A protein surface that mixes greasy side chains with charged ones poses a double problem: a binder must cover the hydrophobic groups without stranding the polar groups beside them. The site studied here, on the ribonuclease P protein component of a Gammaproteobacteria bacterium, was such a surface, spread over helices, strands and loops. The binder was an antibody Fv. All structures and binding outcomes described here were computer predictions, not laboratory measurements.

Target sequence: MAGLAHDFPVTRRLHERATYDWVFKHTEYRHHDKCFMVLASRGKSEQGRLGVIVGKSNINKAVCRNRFKRITREAFRKTSNHYLDIIVLAKSQGDSLSKQDLCERLTLAFNKLIQKSEDKRDQALRD

Starting Fv: VH: QVQLQQSGPGLVKPSQTLSLTCAISGDSVSSTRVAWNWIRQSPSRGLEWLGRIYYQGRWYNDYALSVKSRITINPDTSKNQFSLQLNSVTPEDTAVYYCARNEGPGSNIIEIWGQGTLVTVSS VL: DIQMTQSPSSLSASVGDRVTITCRASQTIIVLLAWYQQKPGKAPKLLIYAASFLDSGVPSRFSGSGSGTDFTLTISSLQPEDFATYYCQQYYDWLTFGQGTKVEIK

Structure prediction before any mutation:
Amino acid sequence: MAGLAHDFPVTRRLHERATYDWVFKHTEYRHHDKCFMVLASRGKSEQGRLGVIVGKSNINKAVCRNRFKRITREAFRKTSNHYLDIIVLAKSQGDSLSKQDLCERLTLAFNKLIQKSEDKRDQALRD
Amino acid sequence: QVQLQQSGPGLVKPSQTLSLTCAISGDSVSSTRVAWNWIRQSPSRGLEWLGRIYYQGRWYNDYALSVKSRITINPDTSKNQFSLQLNSVTPEDTAVYYCARNEGPGSNIIEIWGQGTLVTVSS
Amino acid sequence: DIQMTQSPSSLSASVGDRVTITCRASQTIIVLLAWYQQKPGKAPKLLIYAASFLDSGVPSRFSGSGSGTDFTLTISSLQPEDFATYYCQQYYDWLTFGQGTKVEIK
Repeated sequence: MAGLAHDFPVTRRLHERATYDWVFKHTEYRHHDKCFMVLASRGKSEQGRLGVIVGKSNINKAVCRNRFKRITREAFRKTSNHYLDIIVLAKSQGDSLSKQDLCERLTLAFNKLIQKSEDKRDQALRD
Repeated sequence: QVQLQQSGPGLVKPSQTLSLTCAISGDSVSSTRVAWNWIRQSPSRGLEWLGRIYYQGRWYNDYALSVKSRITINPDTSKNQFSLQLNSVTPEDTAVYYCARNEGPGSNIIEIWGQGTLVTVSS
Repeated sequence: DIQMTQSPSSLSASVGDRVTITCRASQTIIVLLAWYQQKPGKAPKLLIYAASFLDSGVPSRFSGSGSGTDFTLTISSLQPEDFATYYCQQYYDWLTFGQGTKVEIK
């Protein structure tokens, strides 16, 4: 885990590492927001996985980085994502929102990406 | 194993249209998980992404702003190919042209490249 | 348009040397940066994506780091087969490439 970018925590859990590897290389869907970017790809399993990257260059204080991660994980748990592996990348404005506003924007982003993946899945089945 | 094989003329006169074709083996041009790109390389401009196509229920095109007024990329599903046409070329369009594939239309990492075709624009 | 500036434009090094190449983006790209190796007469080959993830089959002597605007490719112990030109590429907003860094062996 020491091979992650210097702006990340030194270690990541193994399942989050697998999410990073797959999604970064094979991103299918993106969502841009002023405060974050979301990358997504269909995963190997029926359960979606989440990686969260909050670099020091974007959010300087550790307490603020941990807050962003916590809010993101909470928003992720509330979604019905069963097929997508997701990475959320914080931007410099990522600590400027209230908890409620950030959670709402993340939930909207996740639901948009889930809908995109289901629409394309349905099209493939018809074909 | 996916392979990309390019074809097309290596010499084009100024003001004419540059046309290249990329044949795909081991994958389908209409695969919904990939995008098909053209990228060129010259001493003066280095590596330069020109544009791409991909299929997601319909065909989508994305073109670099620098060439958007002159470029067309089309699929040919019957031959499992895609093409590049660049209109009104000048000597500044002299380059090695690569067709290329990236997995995931949201990922612009280029994993598979064709062999390259040198196209010289000269009188 | 995100401009990518590499330095140095060329370097000479000996087998076994530690080589460092830098890449700067004109605006933040978070970590959405790839590194490619290109040998004469060949297409580029992907080495690293997302600033620090090695592509499959790439030797562990290659490593990448950085985020935001400043990124580094390091070859910890240069080998004879590492003679090549190295390119960075952002994929935050479409694709743009650096101008390249040519690595030559003394």

Heavy- and light-chain residues carry the prefixes H: and L:, and target residues carry none. Numbering runs sequentially along each chain instead of following an antibody convention. Each variant was built from the running best and compared with it, beginning with the starting Fv.

The first mutation, H:Pro105→Val, replaced a CDR-H3 proline that only grazed Thr27 and Glu28. The modelled interaction got stronger, and this variant became the running best. Valine made the same marginal contacts, while H:Ser107 began to pack against His26 and H:Glu103 lost its hydrogen bond to that histidine. The contacts offered no clear explanation, although removing the proline ring may have let the loop settle more comfortably.

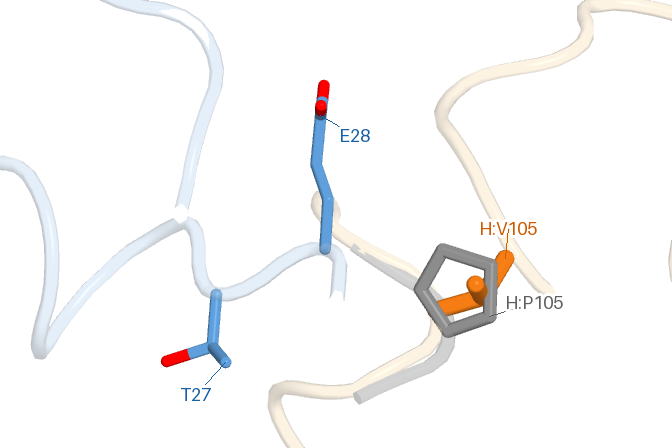
H:Pro105→Val beside Thr27 and Glu28, with the old side chain gray, the new one orange and target residues blue, as in all the close-ups. Throughout, dashed lines are the polar contacts of just the one model drawn; the text counts only contacts that most of the models share.

H:Gly104→Asp put a side chain on the neighboring position, which had brushed His26, Thr27 and Glu28. A large predicted loss followed. The aspartate packed against Trp22 and His26 but lay near the like charge of Glu28. The Fv shifted, and H:Gly106 lost its backbone hydrogen bonds to Thr27 and Arg30. Charge repulsion, the loss of glycine's flexibility, or both probably displaced the loop.

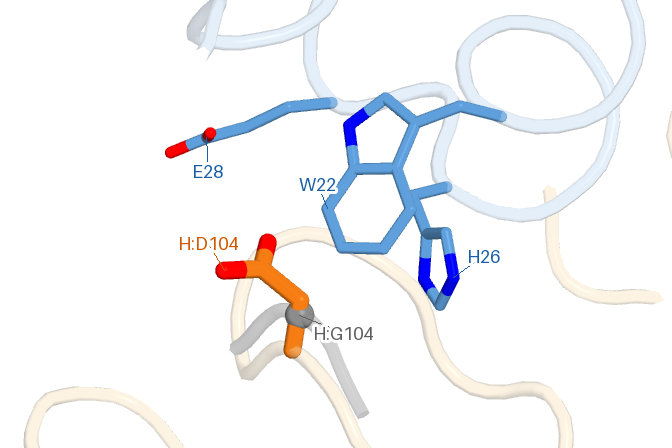
H:Gly104→Asp with Trp22, His26 and Glu28, the old binder superimposed on the new pose.

Farther along CDR-H3, H:Asn108→Thr altered a residue in faint contact with Arg30. Predicted binding was essentially unchanged, so the running best stood. Threonine found no lasting partner, and H:Ser107 stopped packing on His26. The asparagine had apparently contributed little.

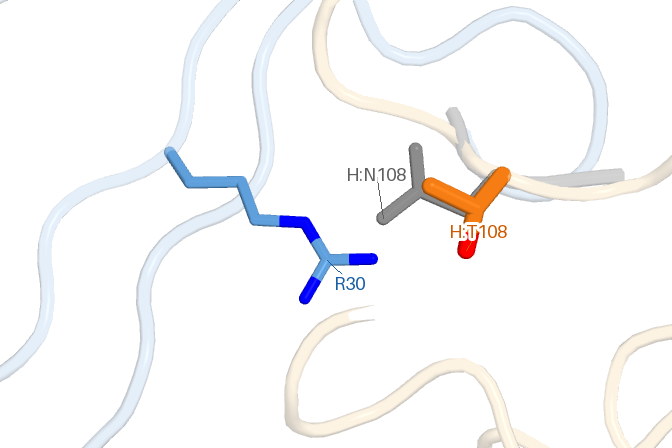
H:Asn108→Thr near Arg30.

In CDR-L1, L:Val31→Phe enlarged a side chain that rested against Phe24. The mutation was predicted to diminish binding severely. The complex could no longer be modelled with confidence, so no new contacts could be assigned. An aromatic ring might seem a natural partner for Phe24, but a space that suited valine was probably too tight for it.

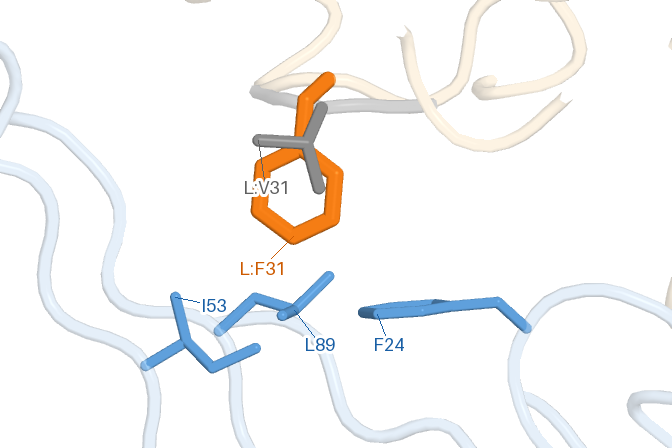
L:Val31→Phe with Phe24, Ile53 and Leu89.

H:Ser107→Pro changed a CDR-H3 residue that packed on His26 and Thr27 and hydrogen-bonded to the backbones of Lys25 and Thr27. The modelled interaction got weaker. Proline instead packed on Arg30 and bonded to it through its backbone, and H:Glu103 regained its bond to His26, but H:Gly106 lost its bonds to Thr27 and Arg30. Lacking both a hydroxyl and a backbone NH, proline probably could not sustain the close pairing between the two proteins' loops.

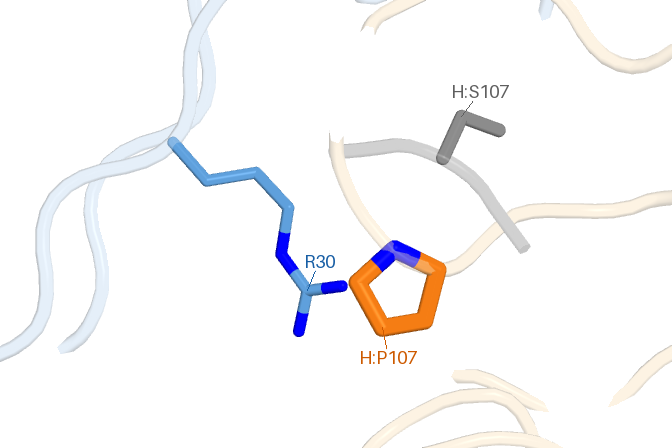
H:Ser107→Pro with Arg30, the old binder superimposed on the new pose.

H:Asn102→Glu introduced a charge near the base of CDR-H3, where the asparagine had no persistent contact with the target. The predicted loss was large. Glutamate made no such contact either, yet hydrogen bonds disappeared between H:Gly106 and Thr27, H:Ser107 and Lys25, and L:Tyr92 and Arg30, although H:Ser107 gained one to Arg30. The effect was presumably indirect: a residue that never meets the target can still shape the loop that does.

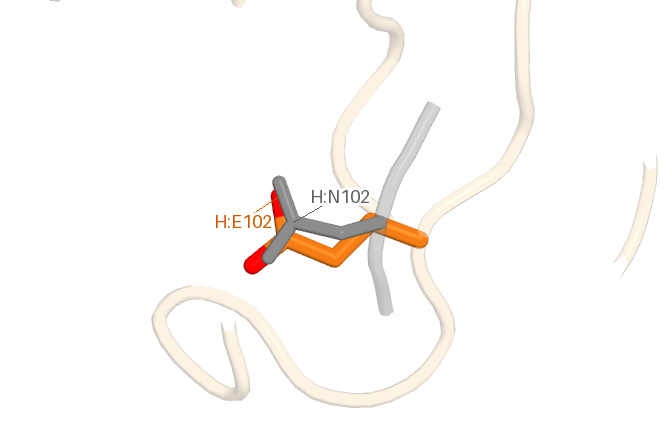
H:Asn102→Glu, with no target residue close enough to be drawn.

In CDR-L2, L:Phe53→Tyr added a hydroxyl to a ring lying against Arg17, Tyr20, Asp21 and Phe24 on the target helix. The prediction showed neither gain nor loss, and phenylalanine was retained. Tyrosine packed on the same residues without forming a new hydrogen bond, which suggested that the shared aromatic ring did the work.

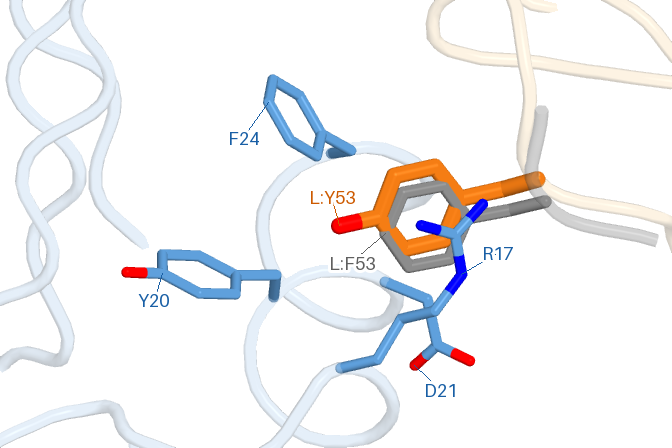
L:Phe53→Tyr against Arg17, Tyr20, Asp21 and Phe24.

L:Ala50→Leu, in the same loop, expanded a methyl group that touched Phe24. The modelled interaction became much weaker, and no reliable binding arrangement emerged. As at L:Val31, the likely cause was crowding. A small side chain may be valuable precisely because it lets the surrounding residues approach the target.

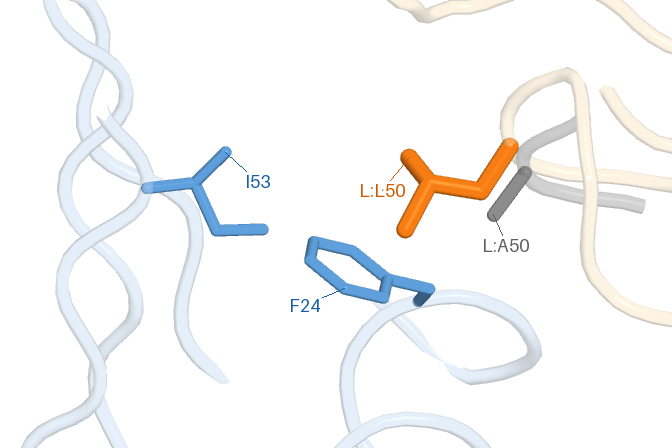
L:Ala50→Leu with Phe24 and Ile53.

H:Asn108→Gln returned to the asparagine at the fringe of Arg30, lengthening it by a methylene group. Predicted binding held steady, and the mutation was not kept. Glutamine also only skimmed Arg30. Together with the threonine result, this suggested a peripheral position that tolerated different neutral polar side chains.

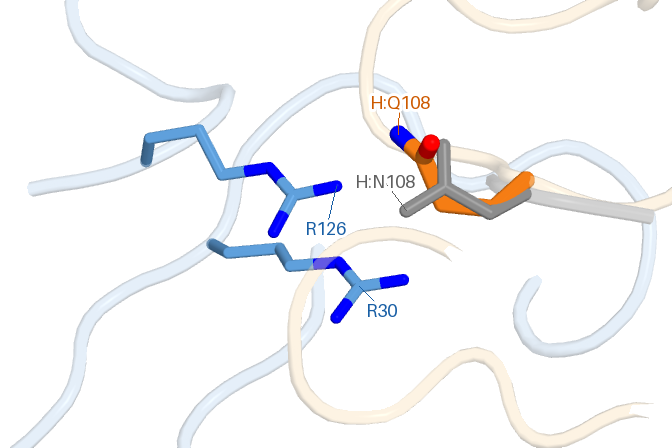
H:Asn108→Gln with Arg30 and Arg126.

L:Tyr49→Gln replaced a framework tyrosine that hydrogen-bonded to Asp21 and packed against Asp21, Phe24 and Lys25. This was predicted to diminish binding sharply. Glutamine bonded to Asp21, including its backbone, but the ring's packing was gone, as was that of H:Gln56 on Lys120 and H:Ser107 on His26. Hydrogen bonds apparently could not substitute for a broad aromatic surface laid against the helix.

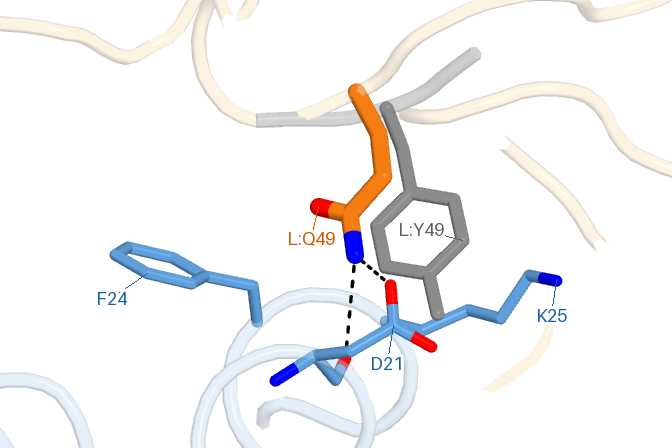
L:Tyr49→Gln with Asp21, Phe24 and Lys25.

In CDR-L3, L:Tyr91→Trp enlarged an aromatic residue whose contact with the target was a backbone hydrogen bond to Arg30. The result was a predicted gain, and this variant, which retained H:Val105, became the running best. Tryptophan kept that bond and also packed on Phe24 and Leu39, probably filling hydrophobic space that tyrosine had not reached.

The heavy chain adjusted as well. H:Ser107 exchanged its His26 packing and its main-chain pairing with Thr27 for packing on Lys25 and a bond to the Phe24 backbone. H:Glu103 bonded to His26 again, while H:Gln56 ceased to pack on Lys120.

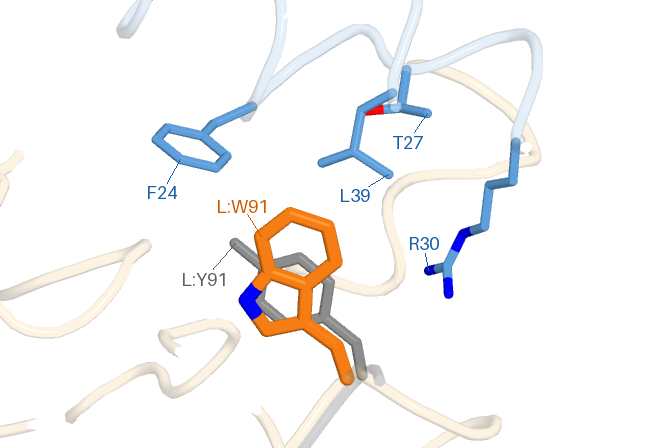
L:Tyr91→Trp with Phe24, Thr27, Arg30 and Leu39.

H:Gly106→Ala added a methyl group to the CDR-H3 residue whose backbone bonded to Thr27 and Arg30. The modelled interaction stayed about as strong as before, and glycine remained. Alanine preserved those bonds and packed on Thr27, Glu28 and Arg30, while H:Ser107 lost its packing on Lys25. The backbone seemed to matter most here, since the extra contact brought no net benefit.

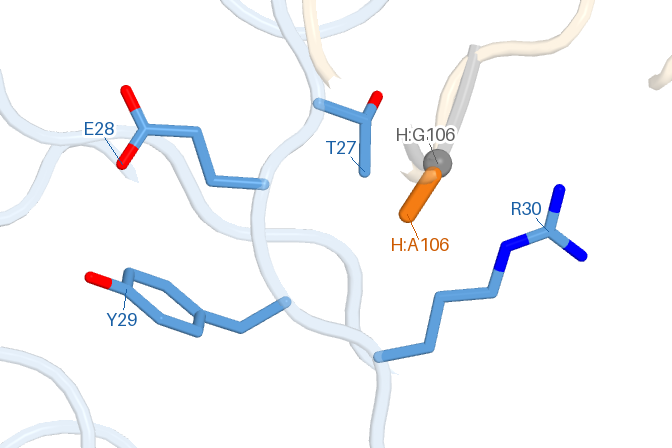
H:Gly106→Ala with Thr27, Glu28, Tyr29 and Arg30.

In CDR-H1, H:Arg33→Asn removed a charge that formed a salt bridge with Glu28 but also lay close to Arg42. No appreciable change in binding was predicted, so arginine stayed. Asparagine packed on Glu28 and hydrogen-bonded to the His26 backbone. These contacts, along with relief from repulsion by Arg42, may have offset the lost salt bridge.

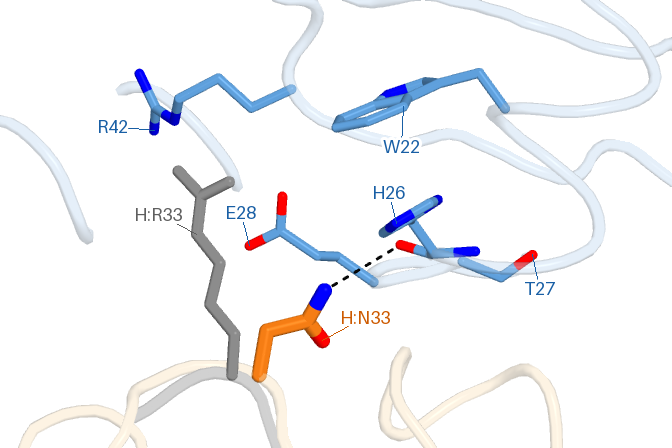
H:Arg33→Asn with Trp22, His26, Thr27, Glu28 and Arg42.

H:Glu103→Pro placed a rigid ring in CDR-H3 where glutamate had packed against His26 and hydrogen-bonded to it. Predicted binding remained level, and the running best was unchanged. Proline packed on Lys25 and bonded to His26 through its backbone. Packing also appeared between H:Val105 and Glu28, H:Ile109 and Lys25, and L:Val31 and Phe24, while L:Ser67 lost a backbone bond to Ser57. Proline was probably tolerated here, unlike at H:Ser107, because it left the loop's pairing with Thr27 intact.

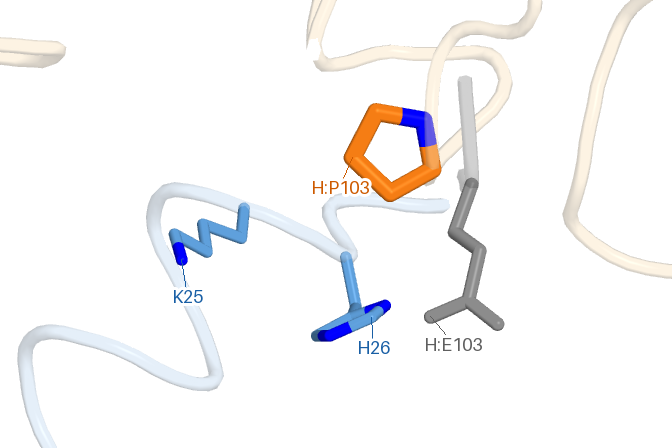
H:Glu103→Pro with Lys25 and His26.

H:Glu111→Trp exchanged a CDR-H3 glutamate, which packed on Lys25 and formed a salt bridge with it, for a large aromatic residue. The modelled interaction was neither stronger nor weaker to any clear degree, and the mutation was not adopted. Tryptophan still packed on Lys25, although H:Ser107 no longer did. The salt bridge may have been dispensable because L:Asp55 also paired with this lysine.

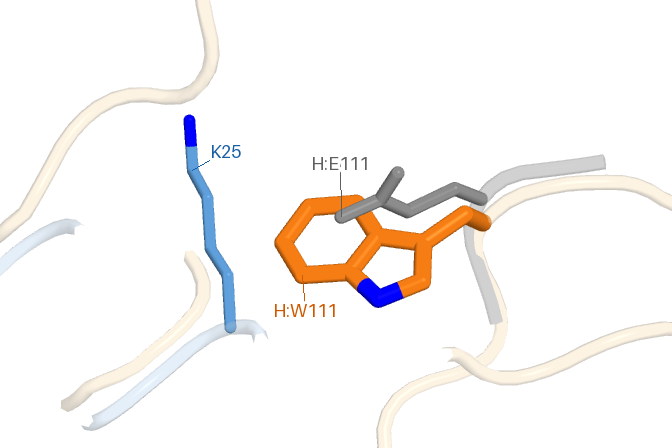
H:Glu111→Trp beside Lys25.

The best design overall was therefore H:Pro105→Val/L:Tyr91→Trp. It was predicted to bind more strongly than the starting Fv, and its interface was modelled with confidence.

Final Fv: VH: QVQLQQSGPGLVKPSQTLSLTCAISGDSVSSTRVAWNWIRQSPSRGLEWLGRIYYQGRWYNDYALSVKSRITINPDTSKNQFSLQLNSVTPEDTAVYYCARNEGVGSNIIEIWGQGTLVTVSS VL: DIQMTQSPSSLSASVGDRVTITCRASQTIIVLLAWYQQKPGKAPKLLIYAASFLDSGVPSRFSGSGSGTDFTLTISSLQPEDFATYYCQQWYDWLTFGQGTKVEIK

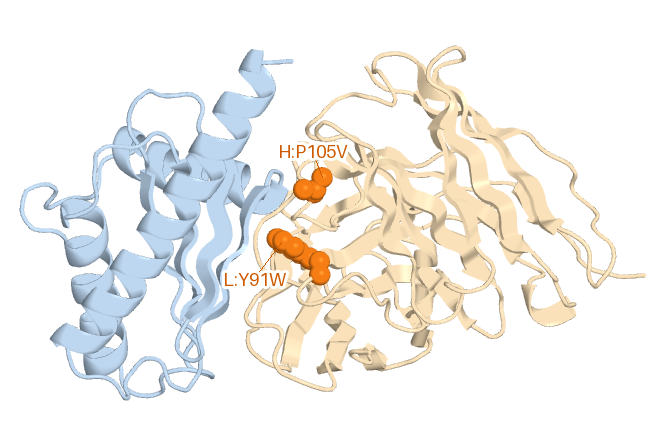
The whole final complex, with the target pale blue, the binder pale orange and the side chains that differ from the start as orange spheres.

For this target, the predictions favored a closely fitted hydrophobic surround for Phe24, supplied by the light chain. That meant an aromatic ring at L:49, phenylalanine or tyrosine at L:53, and tryptophan at L:91 to reach Leu39 as well. It also meant small side chains at L:31 and L:50, where added bulk brought large predicted losses. L:Ile30, L:Leu32 and L:Tyr92 extended the modelled packing across Met37 and Leu89, though none was varied.

Along the target segment from Lys25 to Arg30, the predictions favored a CDR-H3 able to maintain backbone hydrogen bonds, with glycine at H:104, valine over proline at H:105, glycine or alanine at H:106, and serine at H:107. Acidic residues at H:102 or H:104 and proline at H:107 were the changes to avoid. H:33, H:103, H:108 and H:111 accepted the substitutions tried, even when a salt bridge was lost, so the modelled interface appeared to depend more on shape and backbone pairing than on either of the salt bridges tested.